# Side-chain changes in a minibinder against ribonuclease VapC

The target was ribonuclease VapC from an unclassified *Microbacterium*.

Target sequence: MILVDSSMWIDYFRAAPSPRRSRMEALIIGGGEVVLTEPVVMELLSGVRGSKELALVESVAERVPVVAIDPSQDFRAAAELARASRSNGHPIRSMVDCLIAAVAIRNGIPLLHDDRDYGYLAEVSPLRFA

Starting binder sequence: SKGPSEEEQEQILSNAGEELDSFIQILIEESKEGSEEEIEENIEYLIPRLLILLLIVRQEMRQ

Computed backbone of the complex, before any changes:
């Protein structure tokens, strides 16, 4: 199982080739199991640029398995990750990234990403990468 | 692990076929008066849609 963050999905939906799209294609061709989580779905839906992208994102959100947020654990864990990274010299720009990381850590799922903030979160946590 | 029943497999494949046909119909409609560049862009969108469909079908077959 691999949790794929929003930036990886966004390039995949767009026409232009990119290193992110190539990484997604390699994952899918290699038979990797891909999952979403609600904060990723939120970011994808908020970022769509038109009806073609909306339809594609809605199809993915409806059919790709979703690893659910645990409201009793994940918000606190995300806050702890943000504090730990800041104390380690790397403030995280997005609390949503911390929340995605918290879901991945709780479930023992590697993250596929292209945002250096996840690298900083991995310095202070058991977060793993695909 | 459990796999889907034969009926579920048929439904999974039928849904995938309908979605593929929908993608192709959109491509045809948008290519009616499109420039060569617009047609190429629409073909490029087909590739990620097919890979997403492959991903979904493979995961549904593994349920």
């Amino acid at each position: 199982m691999i949790l794929v963050d929003s930036s990886m999905w966004i390039d995949y939906f767009r026409a232009a080739p990119s290193p992110r799209r190539s990484r997604m294609e390699a994952l899918i061709i290699g038979g990797g199991e891909v999952v979403l989580t609600e904060p990723v779905v939120m970011e994808l839906l908020s970022g769509v640029r038109g009806s073609k992208e909306l339809a594609l994102v809605e199809s993915v959100a409806e059919r790709v398995p979703v690893v659910a947020i645990d409201p009793s654990q994940d918000f606190r864990a995300a806050a702890e990750l943000a504090r730990a990274s800041r104390s380690n010299g790397h403030p995280i720009r997005s609390m949503v990234d911390c929340l995605i990381a918290a879901v991945a850590i709780r479930n023992g799922i590697p993250l596929l990403h292209d945002d250096r903030d996840y690298g900083y979160l991995a310095e202070v946590s058991p977060l793993r990468f695909a | 692990s459990k796999g889907p029943s034969e009926e579920e497999q048929e439904q999974i494949l039928s849904n995938a076929g309908e979605e593929l046909d929908s993608f192709i119909q959109i491509l045809i409609e948008e290519s009616k008066e499109g420039s060569e560049e617009e047609i190429e862009e629409n073909i490029e969108y087909l590739i990620p849609r097919l890979l997403i469909l492959l991903l979904i079908v493979r995961q549904e077959m593994r349920q």

All structures and changes in binding described here were predicted by computer rather than measured.

## The middle of the binder's second helix

As for Pro48→Val, the binder ended up binding better in the prediction, and this mutant became the running best. The starting design had no reliable docking position, whereas Val48 rested against the target's Tyr12, Ala15 and Leu56, with a backbone hydrogen bond to Tyr12. Valine probably helped by removing a helix-distorting proline and offering a compact hydrophobic side chain.

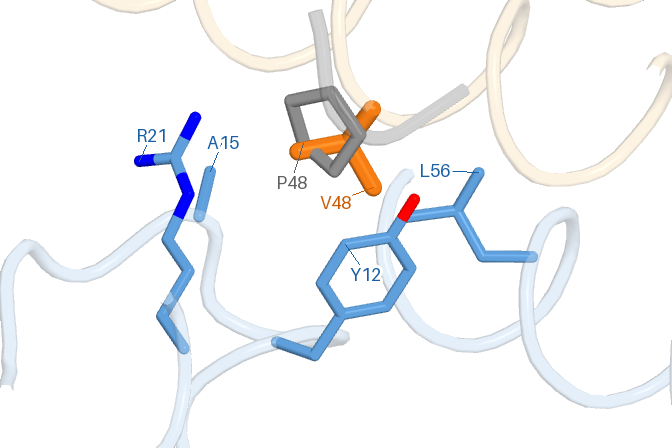
Pro48→Val beside the target's Tyr12, Ala15, Arg21 and Leu56, with the old side chain gray, the new one orange and target residues blue. Here and below, any dashes link polar atoms that lie close in one sampled model; the discussion ignores those that don't recur across predictions.

The predicted consequence of Glu44→Gln with Val48→Pro was weakened binding, and both were discarded. Neutral Gln44 gave up the salt bridge to the target's Arg21 and only grazed Ala15. Pro48 kept its contacts with the target's Tyr12 but not with Ala15 or Leu56. Either loss could have been responsible.

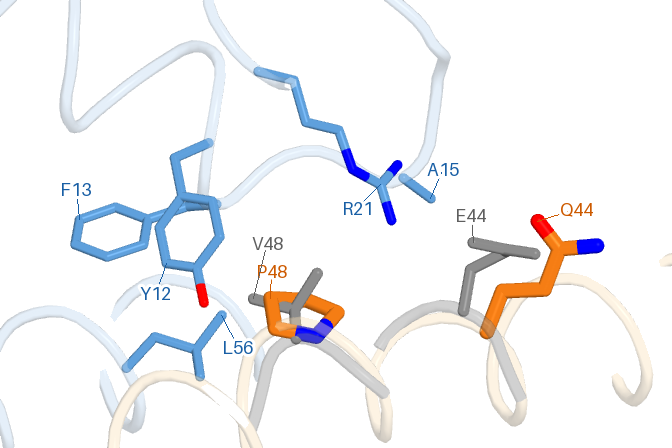
Glu44→Gln and Val48→Pro with the target's Tyr12, Phe13, Ala15, Arg21 and Leu56.

## The flanks of the interface

Computationally, the binder carrying Arg58→Ile bound very unfavorably compared with the running best. Arg58, in the second helix, had hydrogen-bonded to the backbone of the target's Ile28 and lain against Gly31. Isoleucine's side chain cannot donate such a bond, and the mutant had no dependable placement. Arginine was retained.

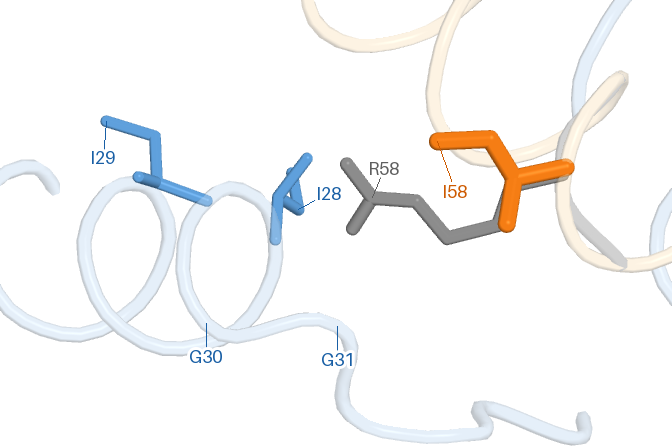
Arg58→Ile, overlaid on the earlier complex, beside target residues Ile28 to Gly31.

Variant Leu27→Ala, in the first helix, was annotated as lowering predicted affinity and was dropped. Leucine had covered the target's Lys52, while alanine made no lasting contact. The binder's Phe23 also left that lysine, and its Glu19 lost contacts with the target's Ser59 and Arg63, suggesting that leucine's bulk helped seat the whole helix.

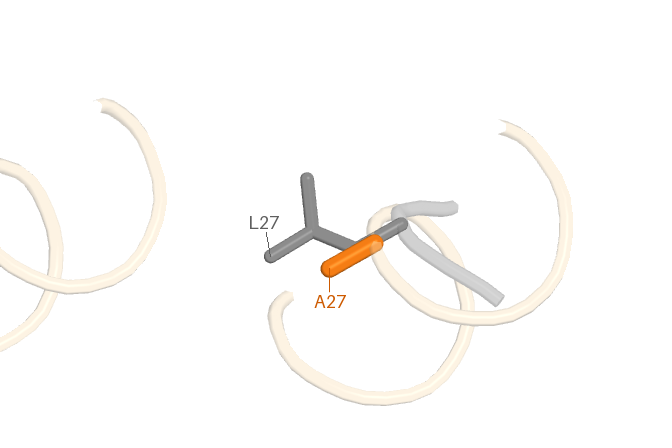
Leu27→Ala, with the previous binder overlaid on the new pose and no target residue near enough to draw.

The Gln59→Thr variant's modelled affinity for the target decreased, so glutamine stayed. From the second helix, Gln59 had reached a target strand, touching Glu33 and hydrogen-bonding to the backbone of Val34. Threonine, apparently too short for this, met the target's Pro65 instead. The binder's Glu19 and Phe23 again lost contacts, although its Leu51 gained some.

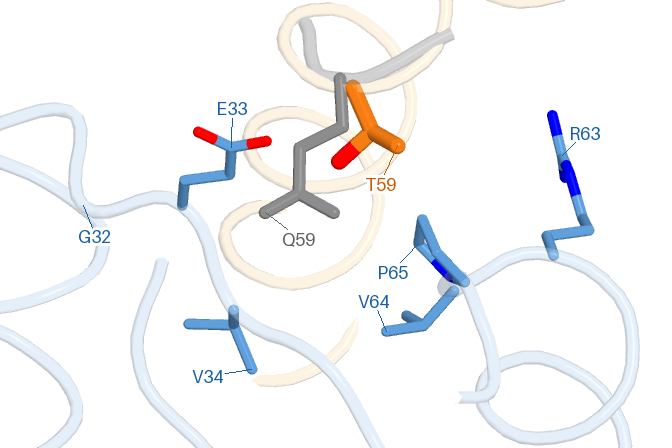
Gln59→Thr with the target's Gly32 to Val34 and Arg63 to Pro65.

Glu44→Gln with Leu53→Phe was predicted to make the binder bind the target far worse, and neither was kept. Glu44 had paired with the target's Arg21, and Leu53 had only brushed Arg63; the mutant had no credible docking. An earlier mutant with Gln44 had still docked, which casts suspicion on the bulky phenylalanine, but neither change was tested alone.

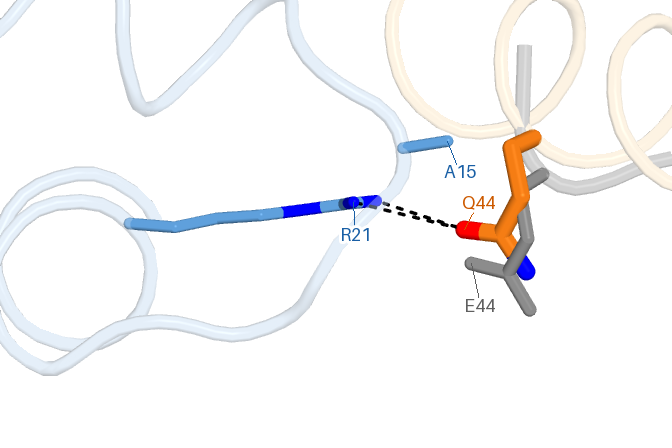
Glu44→Gln with the target's Ala15 and Arg21.

With Arg58→Ala, the binder ended up with much poorer predicted binding, and the change was rejected. The contacts with the target's Ile28 and Gly31 again gave way to an uncertain placement. Since small and bulky nonpolar residues had both fared badly, the position seemed to need arginine's reach and hydrogen bonding.

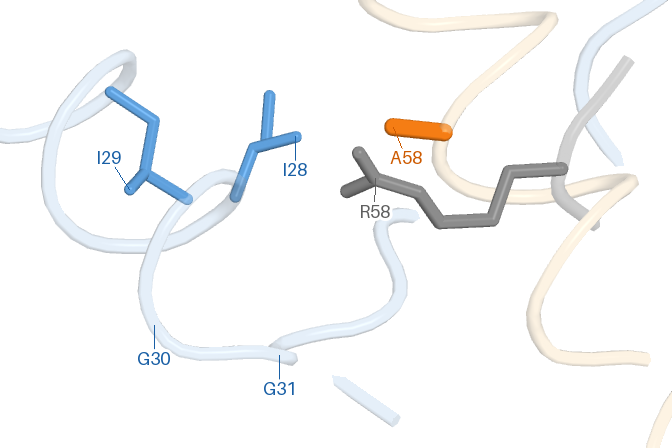
Arg58→Ala beside target residues Ile28 to Gly31.

## Binder position 52

The computed consequence of Ile52→Leu was greatly strengthened binding, giving a new running best. In the second helix, isoleucine had contacted the target's Tyr12, Phe13, Leu56 and Val60. Leucine exchanged Phe13 for Trp9 and added a backbone hydrogen bond to Tyr12, while the binder's Glu41 gained a salt bridge to the target's Lys52. The two side chains are isomers, so shape was the likely cause: leucine branches farther from the backbone and suits a helix better.

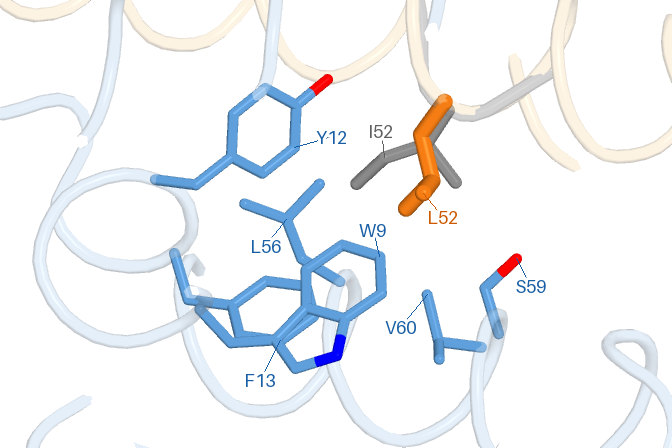
Ile52→Leu among the target's Trp9, Tyr12, Phe13, Leu56, Ser59 and Val60.

In the model, the binder carrying Leu52→Val bound much less favorably than the running best, so leucine remained. Of leucine's four target partners, valine kept only Tyr12, and the binder's Glu41 lost its salt bridge. Valine is shorter and, like isoleucine, branches next to the backbone, which supported the inference that this hydrophobic patch preferred leucine's length and shape.

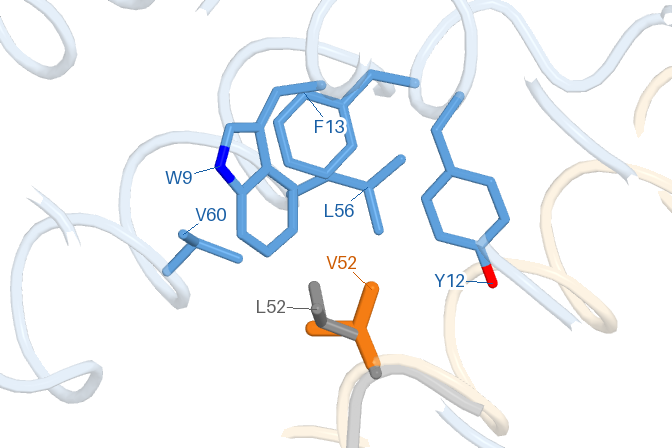
Leu52→Val among the target's Trp9, Tyr12, Phe13, Leu56 and Val60.

## The binder's first helix

The variant combining Glu19→Arg and Phe23→Gln was annotated as sharply lowering predicted affinity and was set aside. Glu19 had hydrogen-bonded to the target's Ser59 and formed a salt bridge with Arg63, while Phe23 had covered the target's Lys52, Ala55 and Leu56. The mutant had no trustworthy placement. Charge repulsion and lost hydrophobic cover were both plausible causes and could not be separated.

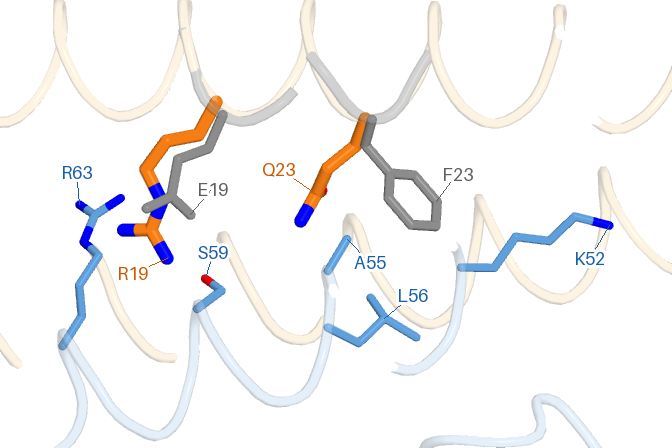
Glu19→Arg and Phe23→Gln, overlaid on the earlier complex, with the target's Lys52, Ala55, Leu56, Ser59 and Arg63.

The Glu19→Asp variant's expected affinity decreased steeply, and glutamate was kept. Aspartate preserved both polar bonds to the target's Ser59 and Arg63 but no longer packed against the arginine, and contacts along the binder's second helix shifted. Charge alone was apparently insufficient; glutamate's extra methylene may have set the spacing between the proteins.

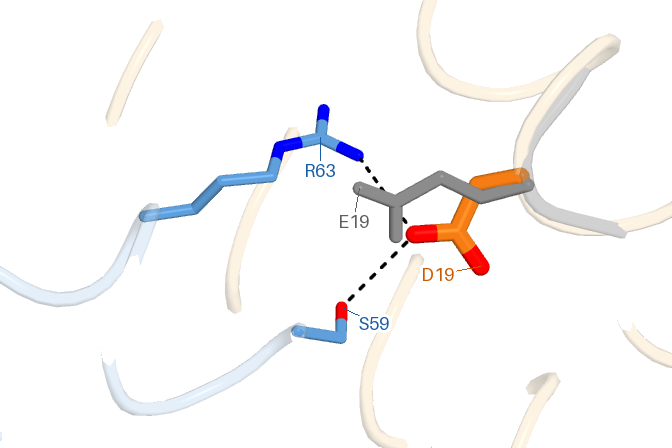
Glu19→Asp with the target's Ser59 and Arg63.

The prediction for Glu30→Gly was that it made the binder bind far worse, and it was not adopted. Glutamate had hydrogen-bonded to the target's Ser51 and paired with Lys52, whereas glycine held on to nothing. The binder's Glu19 and Phe23 also lost contacts. Removing the acidic side chain probably freed this end of the helix, which glycine's flexibility may have loosened further.

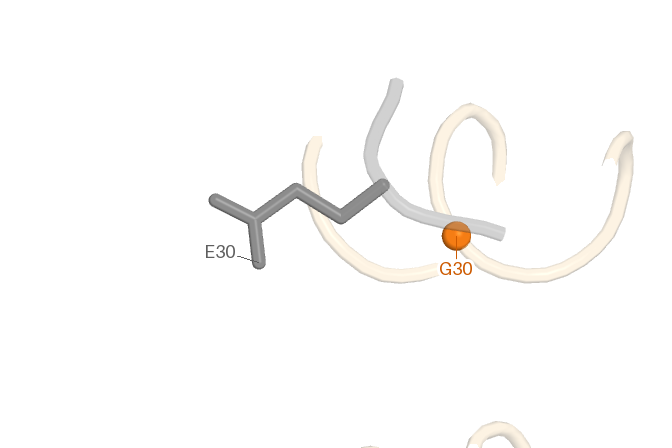
Glu30→Gly, with the previous binder overlaid on the new pose and no target residue near enough to draw.

## The binder's loop and adjoining helices

As for Glu33→Asn with Arg49→Lys, the binder ended up with better predicted binding, and both entered the running best. Loop position 33 made no persistent target contact before or after. In the second helix, Lys49, like arginine, lay on the target's Leu56 and hydrogen-bonded to Ser59. The binder's Glu44 and Leu51 gained packing, while its Tyr45 and Leu52 lost contacts with the target's Arg14 and Tyr12, respectively. Similar shifts had accompanied Glu19→Asp, so the contacts did not explain the gain, and neither change could be credited alone.

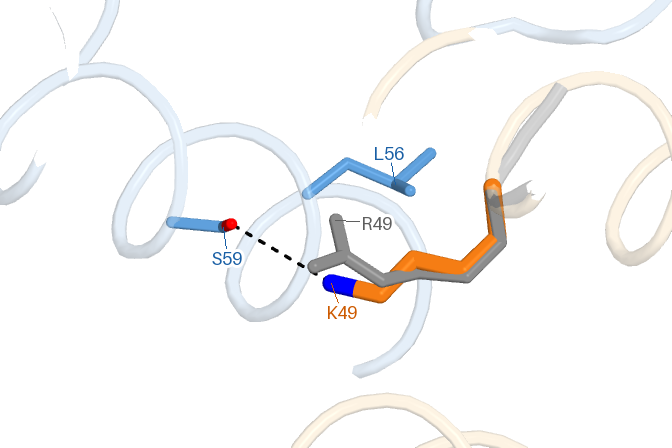
Arg49→Lys with the target's Leu56 and Ser59.

The modelled consequence of Glu30→Asp was essentially preserved binding, and the running best stood. Aspartate lost the hydrogen bond to the target's Ser51 but stayed against Lys52 and formed a salt bridge with it. Unlike position 19, this site seemed to accept either acid.

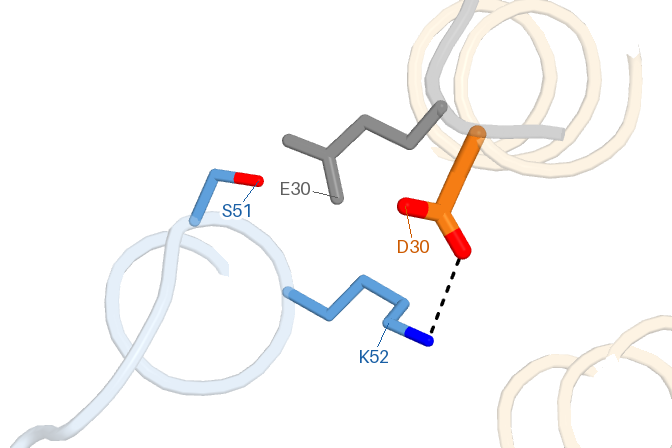
Glu30→Asp with the target's Ser51 and Lys52.

Computationally, the binder carrying Glu10→Ile and Glu30→Asp bound comparably to the running best, which it did not replace. Asp30 again paired with the target's Lys52. Position 10, early in the first helix, had no stable target contact with either side chain, consistent with isoleucine adding little.

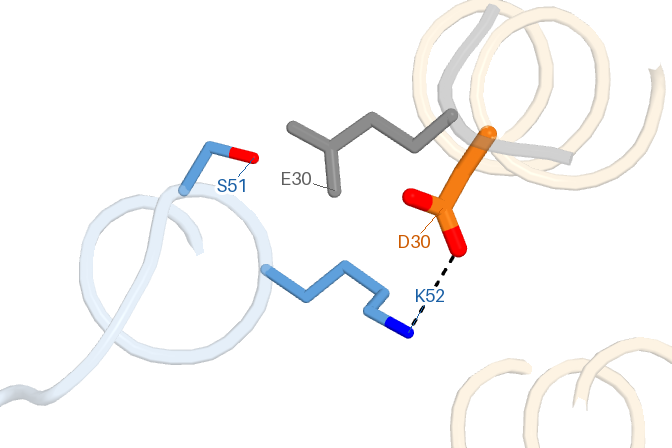
Glu30→Asp, in the mutant also carrying Glu10→Ile, with the target's Ser51 and Lys52.

Variant Ser31→Asn was annotated as roughly preserving predicted affinity and was not carried forward. Neither polar side chain engaged the target from this loop position. Contacts shifted elsewhere, including the return of the binder's Tyr45 to the target's Arg14, with no evident benefit.

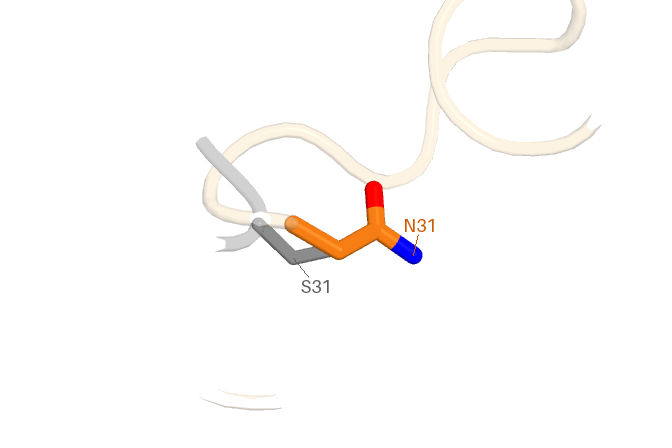
Ser31→Asn, with no target residue near enough to draw.

## The interface as a whole

The best design carried Glu33→Asn, Pro48→Val, Arg49→Lys and Ile52→Leu. It had a confidently modelled interface and was predicted to bind far better than the starting design.

Final binder sequence: SKGPSEEEQEQILSNAGEELDSFIQILIEESKNGSEEEIEENIEYLIVKLLLLLLIVRQEMRQ

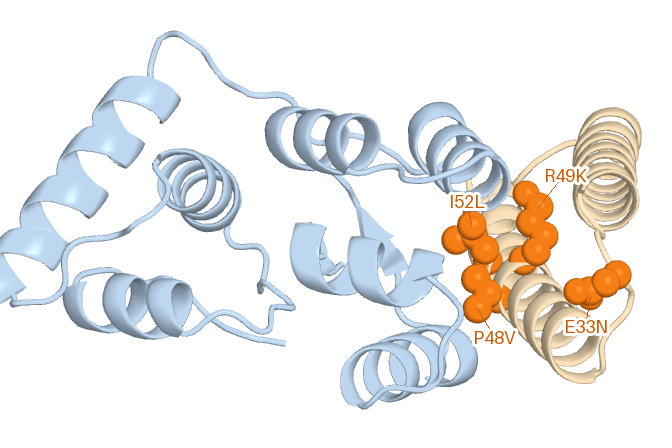
The final complex, with the target pale blue, the binder pale orange and side chains that differ from the start as orange spheres.

The predictions favored a hydrophobic center, with binder Val48 on the target's Tyr12, Ala15 and Leu56, and binder Leu52 on the target's Trp9 and Val60. Beside it, they favored Leu27 and either acid at binder position 30, both against the target's Lys52. Long polar side chains held the edges: binder Glu19 at the target's Ser59 and Arg63, and binder Arg58 and Gln59 at the backbone of the target's Ile28 and Val34. The binder's Phe23, Glu44 and Lys49 also belonged to the favored interface, though none was changed alone.

The predictions disfavored proline at binder position 48, isoleucine or valine at 52, nonpolar residues at 58, glycine at 30, and shorter side chains at 19, 27 or 59, even when, as with Asp19, the charge was conserved.